Student: The target is the SAV-6107-like HEPN domain-containing protein from Corynebacterium.

Target sequence: MNTVVSATTRFARRPQIKHIQMISRASVLLRDASWAYRAGNYSDAVEFSYQAALRTAGAYVAASPIAKRKRLPRSAWDQLSLVDGAGKGWARQFARFSQLRSRLLTGLEVDFEPVDALRLLNLSEQFLDFVESVGLETTVAA

Starting minibinder: SIDLLAITDEELAAMSKKERKALLAMGFEEHIKASKAFKKSGDGEEKAYLEARSKALRKFKRRVYVAMYDAHKRKYPNGSDNILGDD

A model of the two together, with the target as the first chain:
């Protein structure tokens, strides 16, 4: 009983509010990424997918003990790497797309390959699935 | 007993903020139930059903999140993304 209350309280408190806010934004961004991809707007699909992954990382970090540290790296991927081994693995995968997104942000006309946009979209959806599954597993295990 | 998976996006959009929050809570509860049952089930058709149900409930929760965000941005186009906060 105490363990169940602990797990429930972790999801129900202030971090849960931040968690829901971040996950809802990630969900909308993935919807928008999917619409952009189907419309052939691959630069938008890349940007929306990447932003969804950033929100998802924020949710994972916010639910972890490192969220309380006074000194955190500025990079979301560096923060994610500090959470645990799974976070490090996800951060490494998304780091590959940082350069792709950087070219988009420089304002140059960049013609993204459909496969790269789809790969990032799928990776971002898998990451959101993982983060939601871990939260659910914590509740179930308790 | 509400069949959450039968609720359409149009119905979610027409609901109030309070109703969508209640459906989200129900979605979490149903997803937890399906996940627990999945972990305890043996191989076979029941396990495949519970896996598919868990995935559908996760996607249902995402549809509720999208509806909550869209409703919030209609009311506050330049406001924060805090879909659960005070108006």

Tutor: Every structure and outcome here comes from a computer model, not an assay.

Student: What does H31Y+I32A do in the binder's second helix?

Tutor: It ranks about level with the start, which stays the running best. Tyr31 keeps the histidine's contact with target Leu136 and adds Ser133, while the short Ala32 gives up the isoleucine's packing on target Leu136, Thr139 and Val140. Gains and losses may cancel.

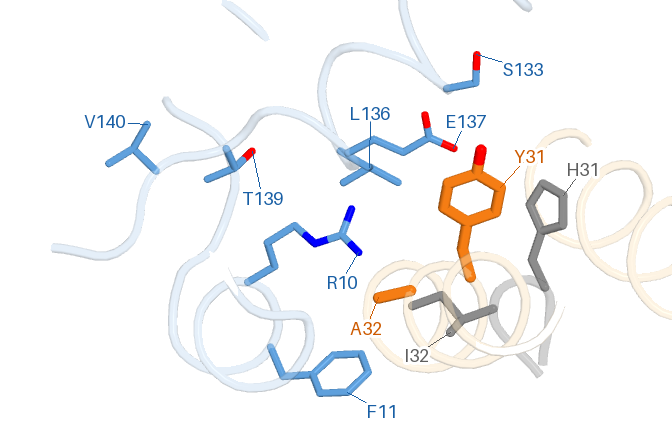
H31Y+I32A near target Ser133, Leu136, Thr139 and Val140, with old side chains gray, new ones orange and target residues blue. Dashes in these pictures mark polar contacts in a single prediction; only those that persist from model to model count as bonds in the text.

Student: And L24I+I32A+K61R?

Tutor: This candidate is predicted to bind better and becomes the running best. In the third helix, Arg61 forms a salt bridge with target Glu132, which the lysine only grazed. Ile24 brushes target Ile20, and Ala32 lightly touches target Leu136 and Val140. The new charge pair is a plausible cause, but no substitution is isolated.

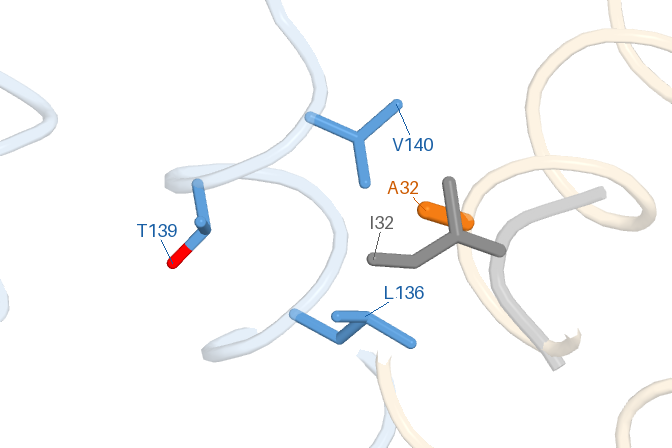
I32A beside target Leu136, Thr139 and Val140.

Student: How about K39L+V66T+D70Q?

Tutor: It ranks far lower, and the model cannot place it reliably. Binder Val66 packed against target Ser27, Val28 and Arg31, and Asp70 paired with that arginine. Threonine makes the packing site more polar and glutamine removes the charge, so either could hurt. Binder Lys39 had only a faint contact with target Glu137.

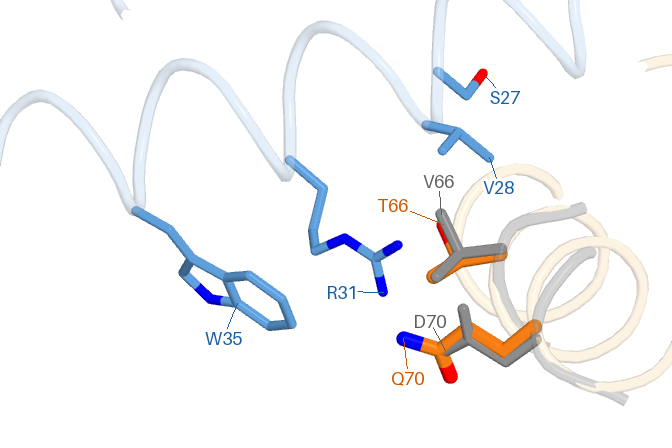
V66T+D70Q laid onto the earlier pose, near target Ser27, Val28 and Arg31.

Student: What happens with Y65L, in the third helix?

Tutor: The calculation favors it, so it is carried forward. Leucine keeps the tyrosine's packing on target Ile23 and Ser24 but leaves Ile20, which binder Phe28 picks up as the pose shifts. Binder Arg62 gains a salt bridge to target Glu125, while Arg61 trades its bridge with Glu132 for a backbone hydrogen bond. A smaller hydrophobic side chain may let the helices settle together more comfortably.

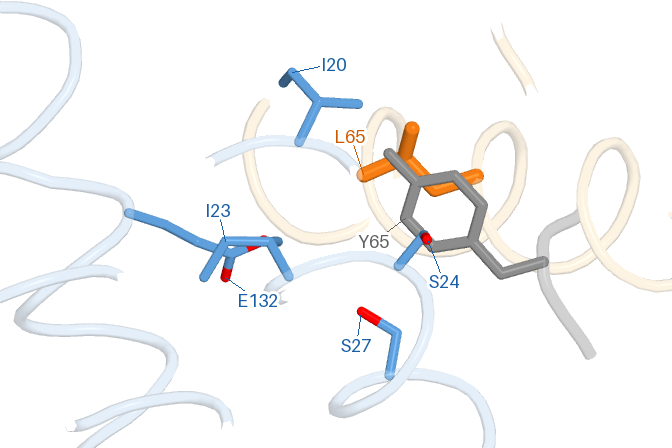
Y65L among target Ile20, Ile23, Ser24 and Ser27.

Student: What about E29S, in the second helix?

Tutor: The ranking hardly moves, and it is not kept. Neither side chain contacts the target steadily. The pose shifts and binder Arg62 stops packing on target Glu132, at no apparent cost.

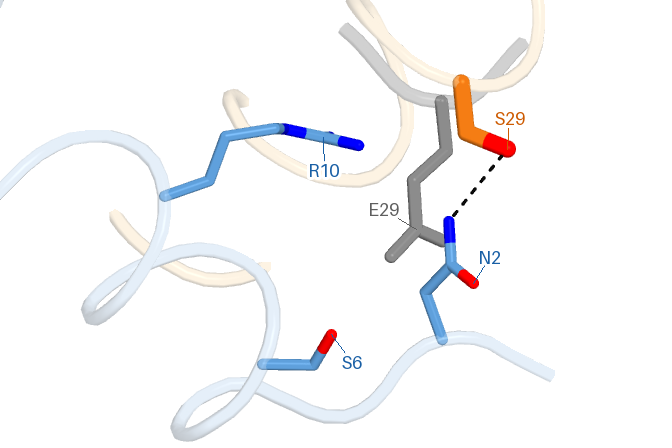
E29S with target Asn2, Ser6 and Arg10.

Student: And F28H+R62E?

Tutor: It is much less likely to bind, by the model, and has no dependable pose. Binder Arg62 lay against target Ser27 and Leu128 and bridged Glu125 and Glu132, so a glutamate there would probably be repelled. Histidine also makes position 28 more polar, where phenylalanine packed on target Phe11 and Ile20. The two effects cannot be separated.

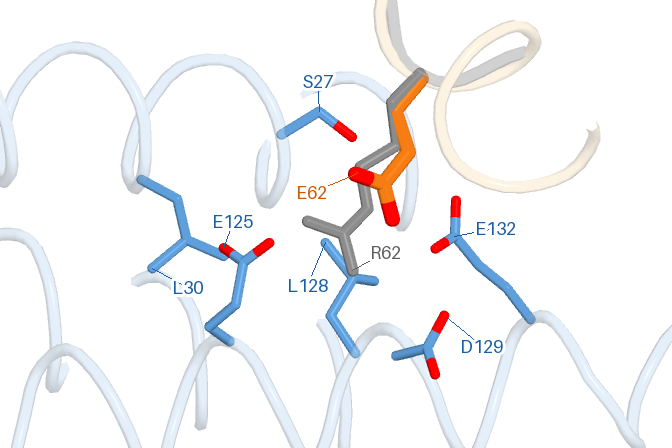
R62E laid onto the earlier pose, near target Glu125, Leu128, Asp129 and Glu132.

Student: How does K18H+S35R+Y69D fare?

Tutor: The calculation strongly disfavors it and finds no convincing complex. Binder Lys18 and Ser35 had no stable target contacts, but Tyr69 packed on target Arg25 and Val28 and hydrogen-bonded to Arg25. Losing that broad ring is the likeliest explanation, even though aspartate could in principle pair with the arginine.

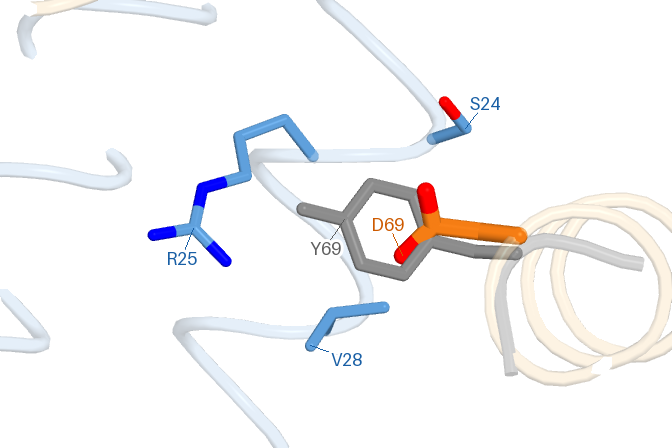
Y69D laid onto the earlier pose, beside target Ser24, Arg25 and Val28.

Student: What does K18A do on its own?

Tutor: Predicted binding is essentially unchanged, and the running best stands. This second-helix position makes no lasting target contact with either residue, so its charge seems dispensable.

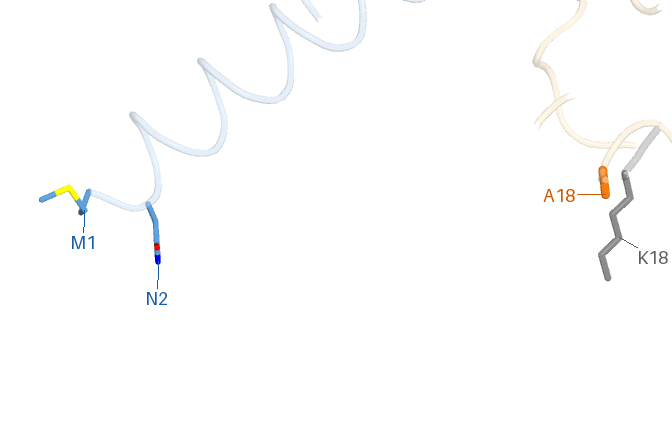
K18A with target Met1 and Asn2.

Student: And Y69F+D70P?

Tutor: The pair is predicted to impair binding severely, leaving the placement uncertain. Phenylalanine lacks the hydroxyl for hydrogen bonding to target Arg25, and proline cannot replace the aspartate's salt bridge with target Arg31. Proline also tends to disrupt helices, so this says little about phenylalanine alone.

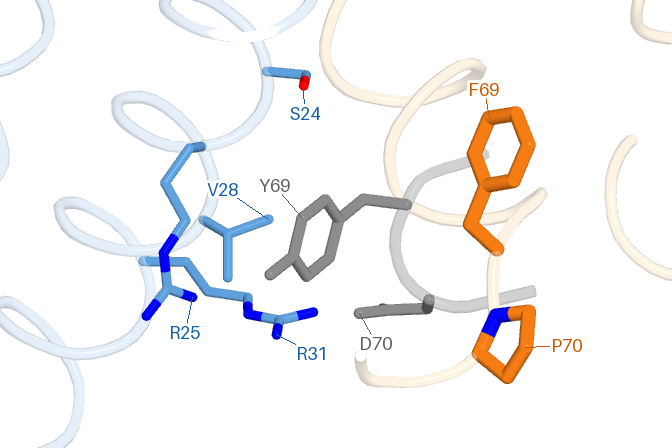
Y69F+D70P laid onto the earlier pose, near target Arg25, Val28 and Arg31.

Student: What about H31N?

Tutor: It ranks lower. In the running best, binder His31 hydrogen-bonds to target Glu137, whereas asparagine packs on Leu136 instead. The pose shifts, and binder Phe28 loses target Ile20, though Arg61 regains its salt bridge with Glu132. Since tyrosine was tolerated here in an earlier combination, a ring may suit this spot better than a small amide.

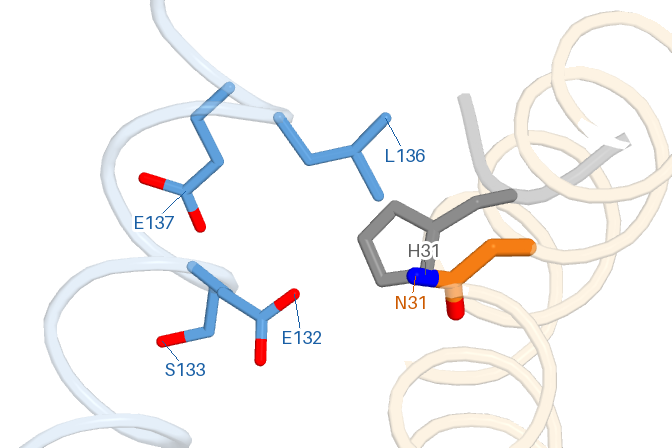
H31N near target Ser133, Leu136 and Glu137.

Student: How does R62K turn out?

Tutor: It is predicted to bind far worse, with no trustworthy pose. Because it comes alone, it shows that a positive charge is not enough here. Arginine's longer reach and flat, branched tip probably let it bridge target Glu125 and Glu132 together while lying against Leu128, which lysine would struggle to do.

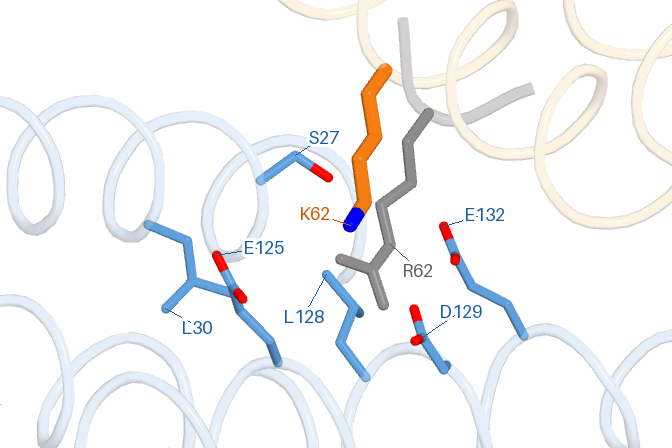
R62K beside target Glu125, Leu128, Asp129 and Glu132.

Student: And V66L+Y69N?

Tutor: By the model, it is less likely to bind. Leu66 touches the same target residues as valine, Ser27, Val28 and Arg31. Asn69 keeps target Val28 but loses both the packing and the hydrogen bond with Arg25, and the pose moves. That again suggests a need for the ring, although leucine's extra bulk could contribute.

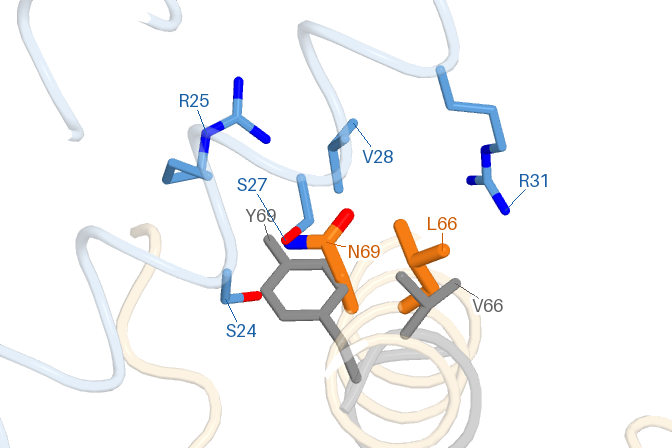
V66L+Y69N against target Arg25, Ser27, Val28 and Arg31.

Student: What does A22G+I83M do?

Tutor: The calculation disfavors it. In the binder's tail loop, Met83 packs on target Ser24, where isoleucine only skimmed Ile20 and Ser24. Position 22 has no regular target contact either way. The contacts do not explain the drop, though glycine may loosen the second helix.

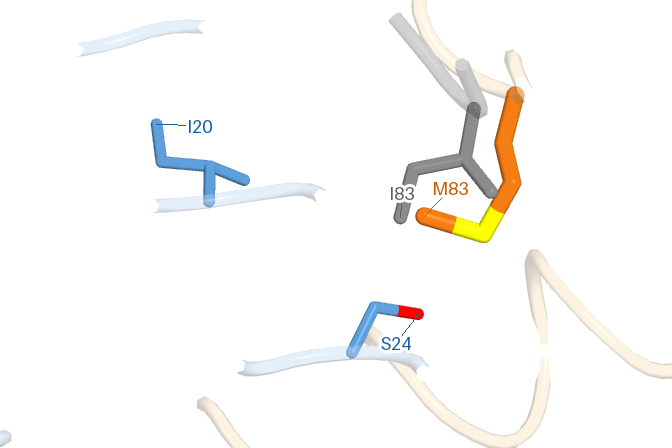
I83M near target Ile20 and Ser24.

Student: And E29Q+D81E+I83V?

Tutor: This candidate ranks much lower, and its docking is unresolved. Binder Glu29 had no steady partner. In the loop, Asp81 only brushed target Gln21 and Arg25, as Ile83 did Ile20 and Ser24. Such light contacts leave the large effect unexplained.

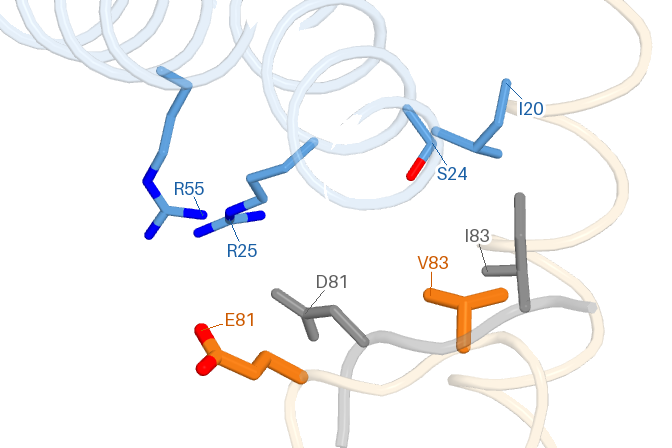
D81E+I83V laid onto the earlier pose, near target Ile20, Ser24 and Arg25.

Student: How about F28L+K59R?

Tutor: It is predicted to improve binding and becomes the running best. Arg59, in the third helix, forms a salt bridge with target Glu125, which lysine scarcely reached. Leu28 packs on target Leu136 instead of Phe11 and Ile20. As the pose shifts, binder His31 and Arg58 also meet Leu136, and Ala32 meets Val140, while Tyr69 loses its hydrogen bond to target Arg25. Both the hydrophobic cluster and the added charge pair could be helping.

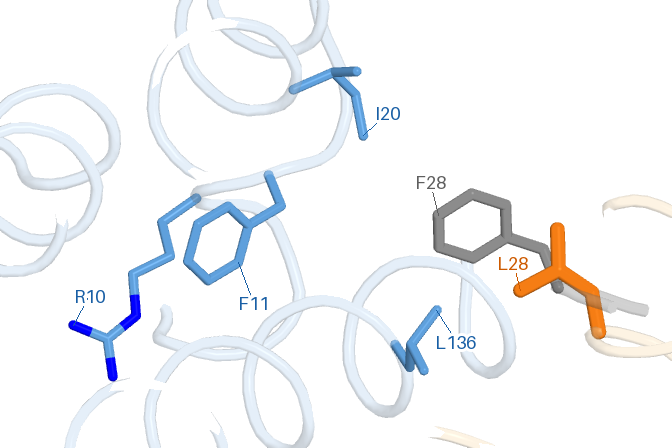
F28L with target Phe11, Ile20 and Leu136.

Student: What happens with L28I+V66A?

Tutor: It is far less likely to bind, by the model, which settles on no reliable arrangement. Isoleucine branches closer to the backbone and may fit target Leu136 less well. Alanine probably leaves a gap where valine met target Ser27, Val28 and Arg31. Either could be responsible.

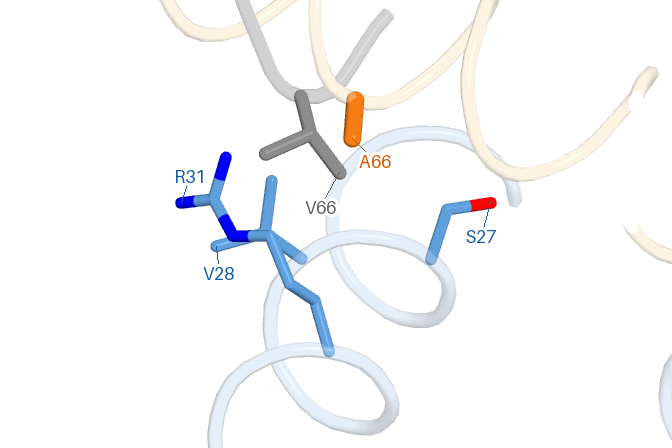
V66A facing target Ser27, Val28 and Arg31.

Student: And K40R?

Tutor: It ranks about the same and is not adopted. Neither residue at this second-helix position holds a target contact, so arginine seems to offer nothing without a partner.

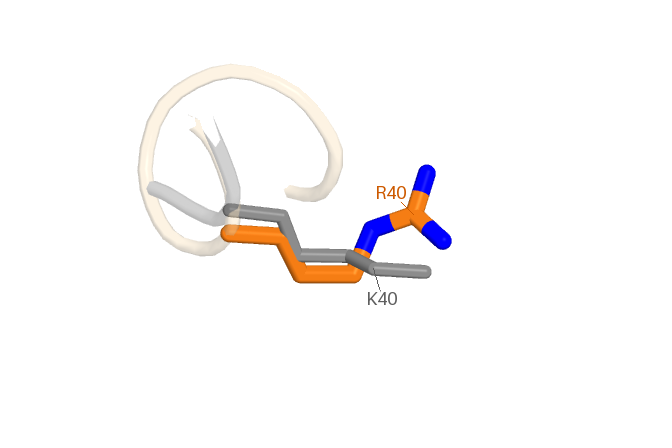
K40R, with no target residue close enough to draw.

Student: Which design comes out best overall?

Tutor: The one carrying L24I+F28L+I32A+K59R+K61R+Y65L. It is predicted to bind far better than the start, with a confidently modelled interface.

Final sequence: SIDLLAITDEELAAMSKKERKALIAMGLEEHAKASKAFKKSGDGEEKAYLEARSKALRRFRRRVLVAMYDAHKRKYPNGSDNILGDD

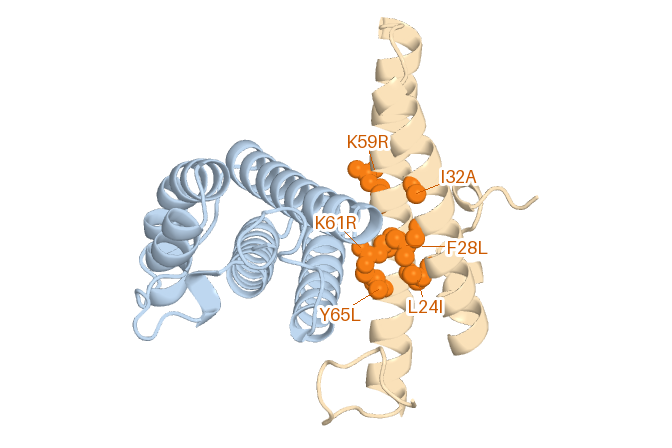
The final complex, with the target pale blue, the binder pale orange and side chains that differ from the start as orange spheres.

Student: So what does this target want from a binder?

Tutor: The predictions favor arginines on the third helix, facing the target's acidic patch. Binder Arg58 pairs with Asp129, Arg59 with Glu125, Arg61 with Glu132, and Arg62 with all three. The clearest evidence is at position 62, where even lysine is strongly disfavored.

Further along, they favor leucine over tyrosine at 65 against target Ser24, compact Val66 and aromatic Tyr69 around target Val28, and Asp70 opposite target Arg31. On the second helix, Leu28, His31 and Ala32 cover target Leu136 and Val140, while Leu84 in the loop rests on target Ile20.

They argue against replacing Arg62 or putting asparagine at 31. Less firmly, since the substitutions came in groups, they discourage a smaller or polar residue at 66, a small polar one at 69, loss of the charge at 70, glycine or proline in the helices, and changes to loop positions 81 and 83. Single substitutions at 18, 29 and 40, which lack steady target contacts, make little predicted difference.